Biochemist: The target is a GNAT family N-acetyltransferase from a Candidatus Fermentithermobacillaceae bacterium.

Target sequence: MSFAQANRGGKLRVLEGERVRLRPVEDRDIPQLMEWEKDADIVRWAGKKFETVEDARDWHLRPTLQHRTFAIELYDGRLIGEIEVLNITWKTGTAEMRVFIGEKDLWDRGLGEDAIHTLVNAYFTMTALQEVFLRVDEDNIRARRCYQKVGFKAEARLTAKWEDGSMRTLLLMRLRKADQSRSGSR

Starting minibinder: MLRIVVEIPLPQRRDRSESEDSIVAIKAFLLRMFKDDFGGSASGDDLRELLRQLREILEEFRRRR

In silico complex, binder last:
Amino acid sequence: MSFAQANRGGKLRVLEGERVRLRPVEDRDIPQLMEWEKDADIVRWAGKKFETVEDARDWHLRPTLQHRTFAIELYDGRLIGEIEVLNITWKTGTAEMRVFIGEKDLWDRGLGEDAIHTLVNAYFTMTALQEVFLRVDEDNIRARRCYQKVGFKAEARLTAKWEDGSMRTLLLMRLRKADQSRSGSR
Amino acid sequence: MLRIVVEIPLPQRRDRSESEDSIVAIKAFLLRMFKDDFGGSASGDDLRELLRQLREILEEFRRRR
């Protein structure tokens, strides 16, 4: 049973970071999230496209055993982005993570790092999750630096022809619970 | 014909947390990445080549144990 269900199924869980709060996505967030998700400068995932508002609402508002989304907000209540856990395999303790900060003037201020630390620490502490994966374009230097600061390490590369005919390389990066203990106790 | 290159930077030796299960997990995520991010431009030959490379990587991991 996930830590979200441990709250007796009523109120949604809020995770407190240093500068950000992670809360369940709410219906009021959907217009802004959809706007950000259409902007390739903010969200570069080719597969994250919703054809209808209803599909976006179903994805963001209806967590499953395999995925859950969180709104990232500042402590004054301002929505600034989204972080999610998906493709969860509880038998092996593995999952994928995705994150974006939609407010470009807030980039490079450690807010993405704070959101990632907050989510991962909660999941490693409160659930059976052991490893978190993410995919990132090789040329997305800002995102890669953020992930490296959190402790993600590149585990594999996949180079293939993109939809526009160019060759693209995606990195598969991983953060292990075991490495967090070792890193933190040093 | 599309060219597919898979690279897994395997250390000379892997500890027990880098078991065969870990390599299998990486393989599964690479297949998901391929389908999600490249599947619109990929052919059946591309998928077969990816699977061939992943099989070789797993066999190499087993040989180093």
């Amino acid at each position: 049973m996930s830590f979200a269900q441990a709250n007796r199924g009523g109120k949604l869980r809020v995770l407190e970071g240093e500068r950000v709060r992670l809360r369940p996505v709410e219906d009021r967030d959907i217009p802004q999230l959809m706007e950000w998700e259409k902007d390739a400068d903010i969200v570069r995932w080719a597969g994250k496209k919703f054809e209808t508002v209803e599909d976006a609402r179903d994805w963001h508002l209806r967590p499953t055993l395999q995925h859950r989304t969180f709104a990232i907000e500042l402590y004054d209540g301002r929505l600034i982005g989204e972080i999610e856990v998906l493709n969860i395999t509880w038998k092996t303790g593995t999952a994928e993570m995705r994150v974006f900060i939609g407010e470009k003037d807030l980039w490079d201020r450690g807010l993405g790092e704070d959101a990632i630390h907050t989510l991962v620490n909660a999941y490693f502490t409160m659930t059976a999750l052991q490893e978190v994966f993410l995919r990132v374009d090789e040329d997305n230097i800002r995102a890669r630096r953020c992930y490296q600061k959190v402790g993600f390490k590149a585990e594999a590369r996949l180079t293939a022809k993109w939809e526009d005919g160019s060759m693209r390389t995606l990195l598969l990066m991983r953060l292990r619970k075991a490495d967090q203990s070792r890193s933190g106790s040093r | 014909m599309l060219r597919i290159v898979v690279e897994i930077p395997l250390p000379q030796r892997r500890d027990r947390s880098e078991s065969e299960d870990s390599i299998v997990a990486i393989k599964a995520f690479l297949l998901r990445m391929f389908k999600d991010d490249f599947g619109g431009s990929a052919s059946g030959d591309d998928l077969r080549e990816l699977l061939r490379q992943l099989r070789e990587i797993l066999e190499e991991f087993r040989r180093r144990r």

Structural biologist: Every structure and outcome here is computed, and none has been checked by experiment.

Biochemist: Is the target predicted to be bound less tightly after R32F?

Structural biologist: Yes, far less tightly, so the starting design remains the incumbent. The binder's Arg32 hydrogen-bonds to the target's Asn87, which a phenylalanine side chain cannot do. That may matter, though the mutant cannot be placed reliably enough to tell.

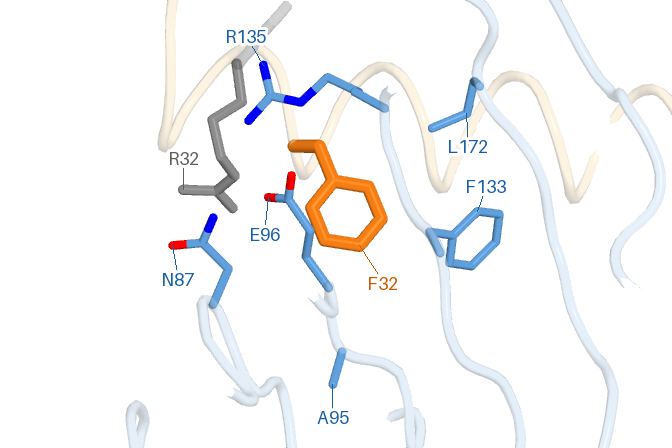
R32F near the target's Asn87 and Arg135, with the old side chain gray, the new one orange and target residues blue. These views use one predicted model apiece and draw its polar contacts as dashes; the text goes by what most predictions agree on, which may be fewer bonds.

Biochemist: Does E18I+D36S make the modelled binder stickier?

Structural biologist: No, much less sticky. The binder's Glu18 forms salt bridges with the target's Arg174 and Arg176, and its Asp36 with Arg135. The neutral replacements lose them all, a plausible cost against such a positive surface, though the two effects cannot be separated.

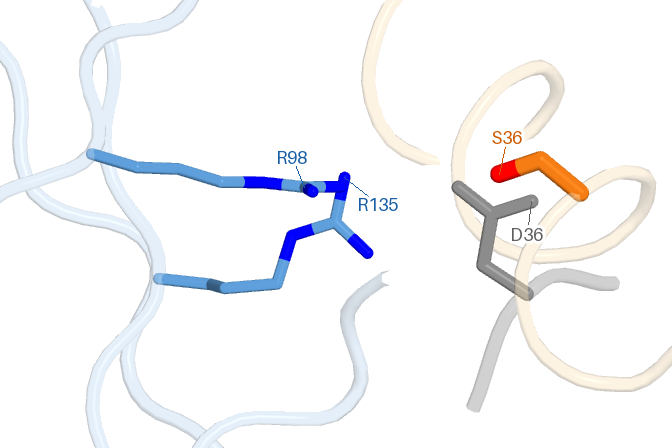
D36S with the target's Arg98 and Arg135.

Biochemist: Does predicted binding rise after V5T+L30V?

Structural biologist: Yes, it rises, and this becomes the incumbent. In the binder's strand, Thr5 keeps valine's backbone hydrogen bond to the target's Thr159. In its first helix, Leu30 rests against the target's Ala156 and Leu172, whereas Val30 meets Leu158. The smaller side chain may fit better, but either mutation could be responsible.

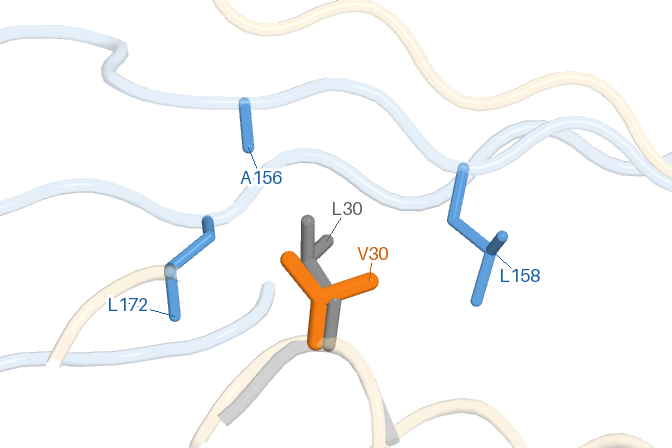
L30V with the target's Ala156, Leu158 and Leu172.

Biochemist: How does L2I change the expected affinity?

Structural biologist: It probably leaves it unchanged, so Leu2 stays. The binder's leucine touches the target's Ala160 and Trp162; isoleucine keeps only Trp162, apparently at little cost.

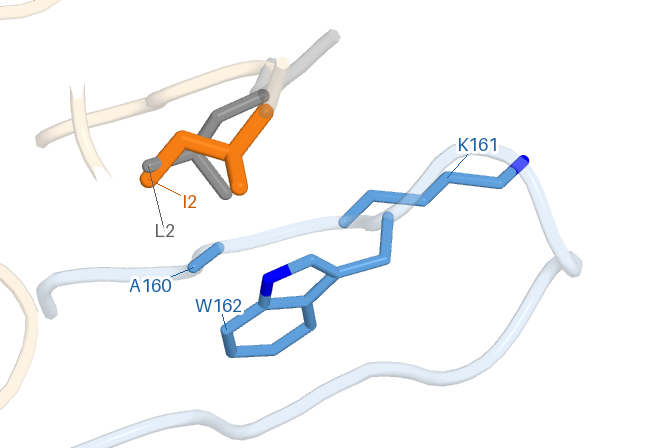
L2I with the target's Ala160, Lys161 and Trp162.

Biochemist: Is the modelled grip looser after F29M?

Structural biologist: No, about equally tight, and the mutation is not kept. The binder's Phe29 covers the target's Ala95, Glu96, Phe133 and Leu172. Methionine reaches all but Ala95, suggesting that a flexible hydrophobic chain can stand in for the ring.

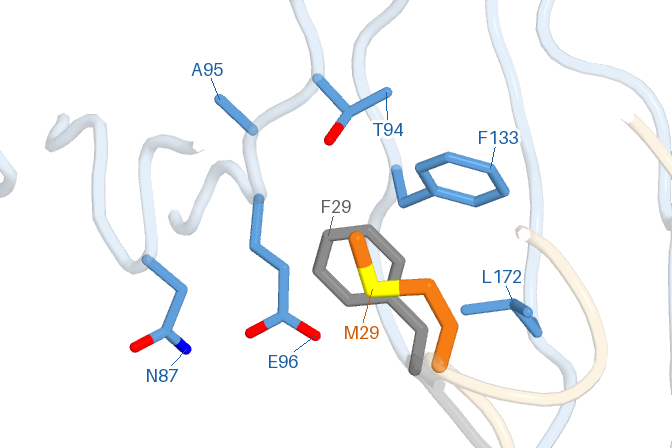
F29M with the target's Ala95, Glu96, Phe133 and Leu172.

Biochemist: Is I26P+D37N predicted to make the binder stickier?

Structural biologist: No, far less sticky, with no dependable placement on the target. In the incumbent, Ile26 lies against the target's Phe133, Glu155 and Leu172, while Asp37 pairs with its Arg135 and Arg168. Proline tends to break helices and asparagine removes the charge, so either could be to blame.

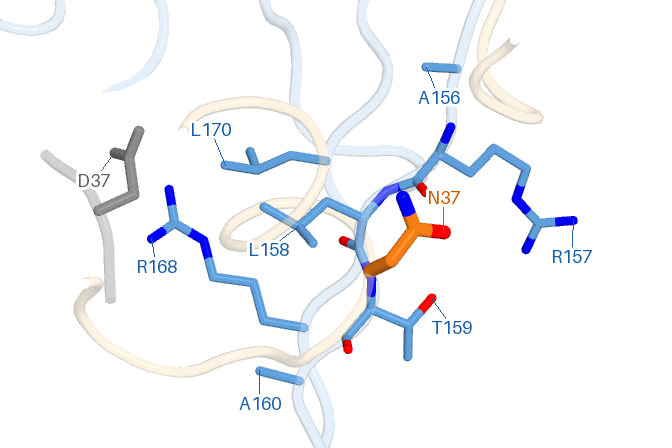
D37N, laid onto the earlier design's pose, with the target's Arg168 and Leu170.

Biochemist: Does computed binding go up with E18G+D36T?

Structural biologist: No, it falls. The binder's Gly18 loses the salt bridges to the target's Arg174 and Arg176. Its Thr36 hydrogen-bonds to the target's Arg135, but without aspartate's charge. Weaker electrostatic attraction is again a reasonable inference.

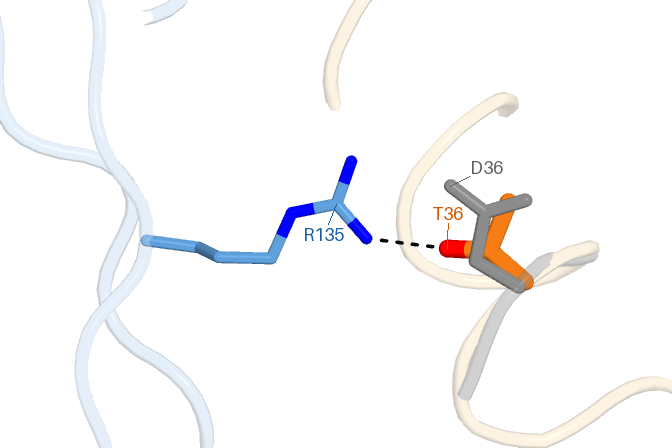
D36T with the target's Arg135.

Biochemist: What does L2Q do to predicted affinity?

Structural biologist: It probably raises it, giving a new incumbent. The binder's Gln2 gives up leucine's contact with the target's Ala160 but keeps Trp162, reaches Glu163 and adds a backbone hydrogen bond to Lys161. The binder's Met1 also settles against the target's Ala160 and Trp162. Better strand pairing, which isoleucine does not bring, may explain the gain.

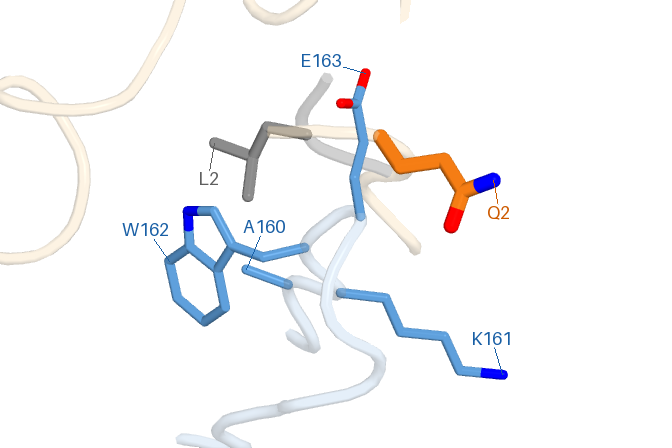
L2Q with the target's Ala160, Lys161, Trp162 and Glu163.

Biochemist: Should we expect the target to be held less tightly after I8V+M33I?

Structural biologist: Yes, less tightly. The binder's Ile8 sits against the target's Ala156, which valine only grazes. Ile33 keeps methionine's contacts with the target's Arg135, Leu158, Leu170 and Leu172, but the binder's Asp37 loses its bonds to Arg168. Shortening one side chain or branching the other could be the cause.

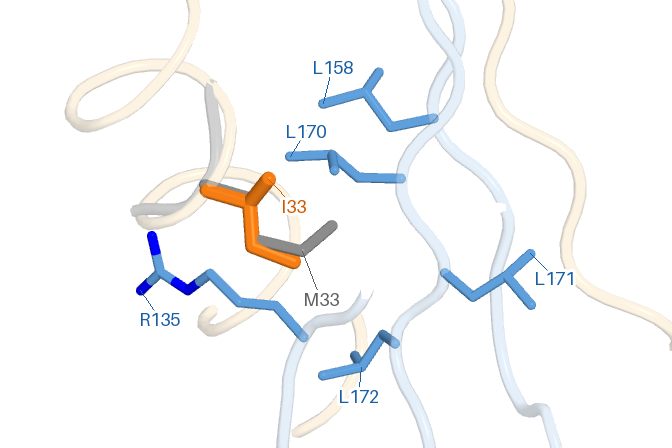
M33I with the target's Arg135, Leu158, Leu170 and Leu172.

Biochemist: Does E18Q+F29M give a stickier binder in the predictions?

Structural biologist: No, about equally sticky, so the incumbent stands. The binder's Met29 behaves as before, while Gln18 loses glutamate's salt bridge to the target's Arg174. That bridge looks dispensable, which points toward Asp36 in the earlier paired losses without isolating it.

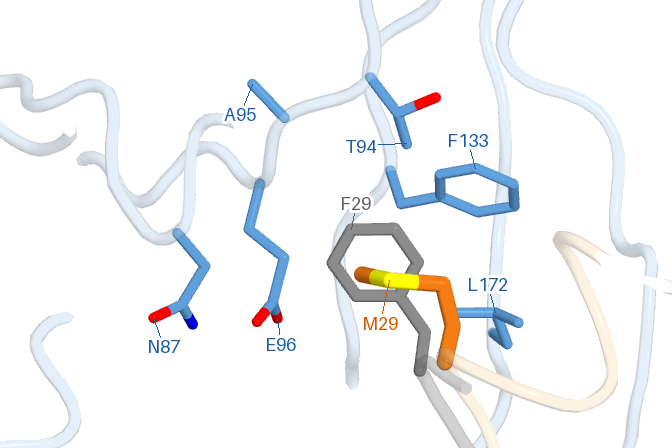
F29M with the target's Glu96, Phe133 and Leu172.

Biochemist: Does modelled binding rise after M1G+R3K?

Structural biologist: No, it falls. Glycine at the binder's tip loses methionine's packing against the target's Ala160 and Trp162. Lys3 keeps arginine's backbone hydrogen bond to the target's Lys161, but the binder's Gln2 loses its own. The strand end may be fraying, through either mutation.

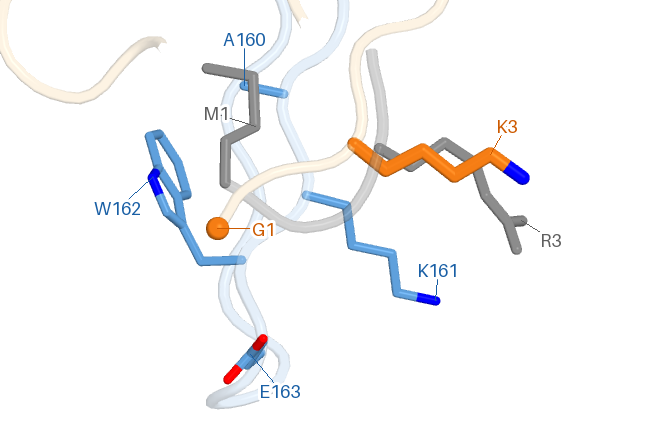
M1G+R3K with the target's Ala160, Lys161, Trp162 and Glu163.

Biochemist: How does I4N+R32L affect computed affinity?

Structural biologist: It probably lowers it sharply, and the binding position becomes uncertain. The binder's Ile4 nestles against the target's Leu158 and Ala160, a greasy spot ill suited to asparagine. Leu32, meanwhile, cannot make arginine's hydrogen bond to the target's Asn87. Both could contribute.

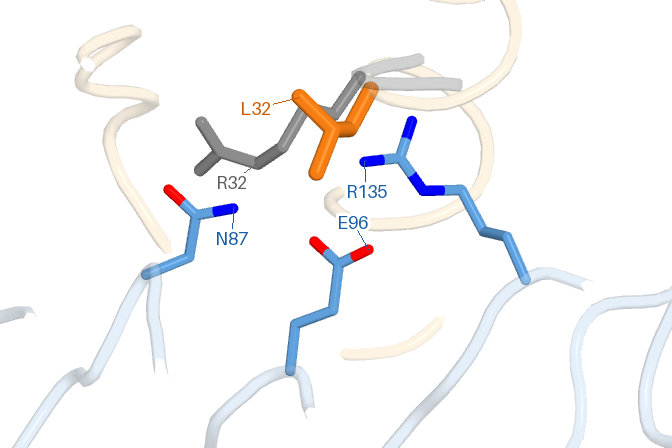
R32L with the target's Asn87, Glu96 and Arg135.

Biochemist: Is binding predicted to be less tight after S22R+F34A?

Structural biologist: Yes, less tight. Binder position 22 trades a hydrogen bond to the target's Glu131 for a salt bridge to Glu155, but brings positive charge beside Arg174. Position 34 only brushes the target's Leu158 either way. The binder's Arg32 also loses its bond to the target's Asn87, so the helix may shift.

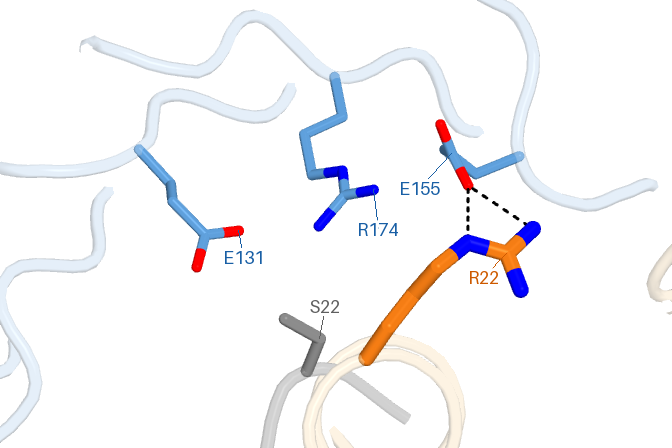
S22R with the target's Glu131, Glu155 and Arg174.

Biochemist: Does A25L make the modelled binder stickier?

Structural biologist: No, about equally sticky, and it is not carried forward. The binder's Leu25 presses against the target's Thr94 and Phe133, which alanine hardly reaches. But the binder's Ile26 loses Phe133 and its Ser22 loses Glu131, so gains and losses may cancel.

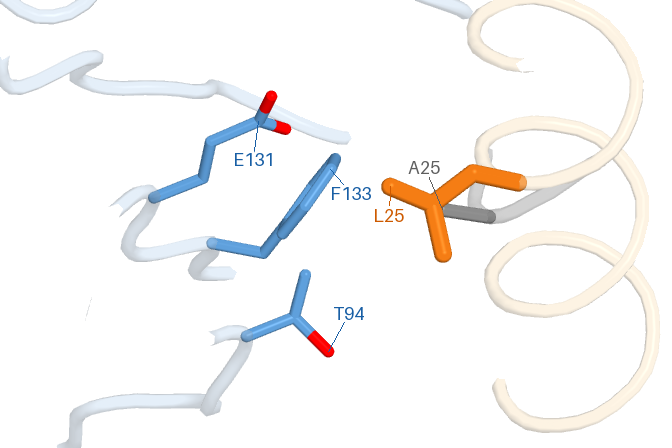
A25L with the target's Thr94, Glu131 and Phe133.

Biochemist: Is binding expected to rise after V30A+R32A?

Structural biologist: No, it falls steeply. The binder's Ala30 still meets the target's Leu158, as valine does, but Ala32 loses Asn87 and finds no lasting partner. Given R32F, the missing arginine is the likelier cause.

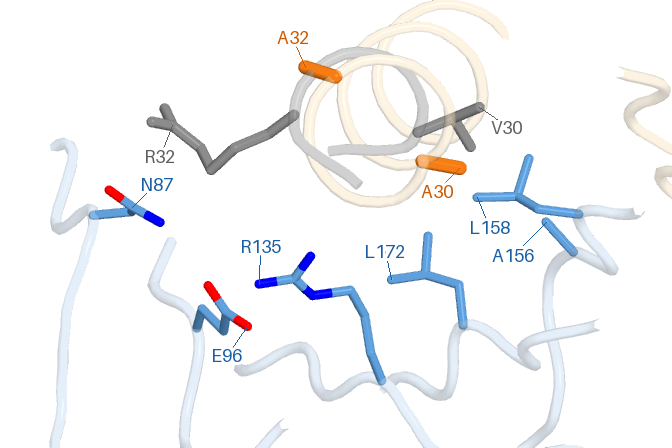
V30A+R32A with the target's Asn87, Arg135 and Leu158.

Biochemist: How does M1I+R32E change predicted affinity?

Structural biologist: It probably lowers it. The binder's Ile1 keeps methionine's contacts with the target's Ala160 and Trp162. Glu32 removes a like-charge pairing with the target's Arg135, yet scarcely engages that residue and loses Asn87. Arginine's reach and hydrogen bond may outweigh the repulsion.

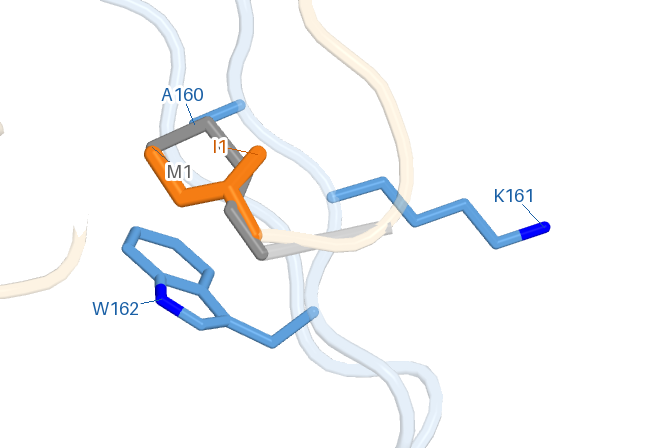
M1I with the target's Ala160, Lys161 and Trp162.

Biochemist: Which design is best overall?

Structural biologist: The one carrying L2Q+V5T+L30V, which has a confidently modelled interface and is predicted to bind far better than the start.

Final sequence: MQRITVEIPLPQRRDRSESEDSIVAIKAFVLRMFKDDFGGSASGDDLRELLRQLREILEEFRRRR

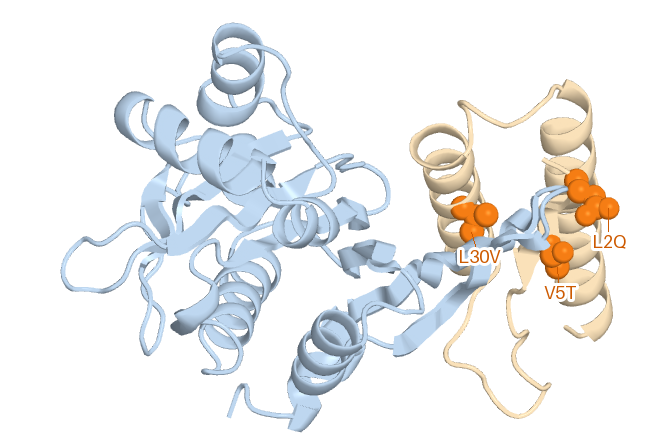
The whole final complex, with the target pale blue, the binder pale orange and side chains that differ from the start as orange spheres.

Biochemist: What does this target want from a binder?

Structural biologist: The predictions favor a strand and a helix working together. The binder's strand pairs through its backbone with the target's Arg157, Thr159 and Lys161, helped by glutamine at position 2, with hydrophobic side chains at 1, 4 and 8 alongside. The helix lays hydrophobic residues at 26, 29, 30, 33 and 38 across the target's Phe133, Leu158, Leu170 and Leu172. Binder position 29 accepts phenylalanine or methionine, while extra bulk at 25 brings no predicted gain.

Among the binder's charged residues, the predictions favor keeping Arg32 to reach the target's Asn87, since every design replacing it fares worse. They also favor Asp36 and Asp37 facing the target's Arg135 and Arg168, whereas binder position 18 tolerates glutamine. On the evidence of paired mutations only, they argue against neutralizing those aspartates, putting proline in the helix, stripping the side chain from position 1 or making position 4 polar.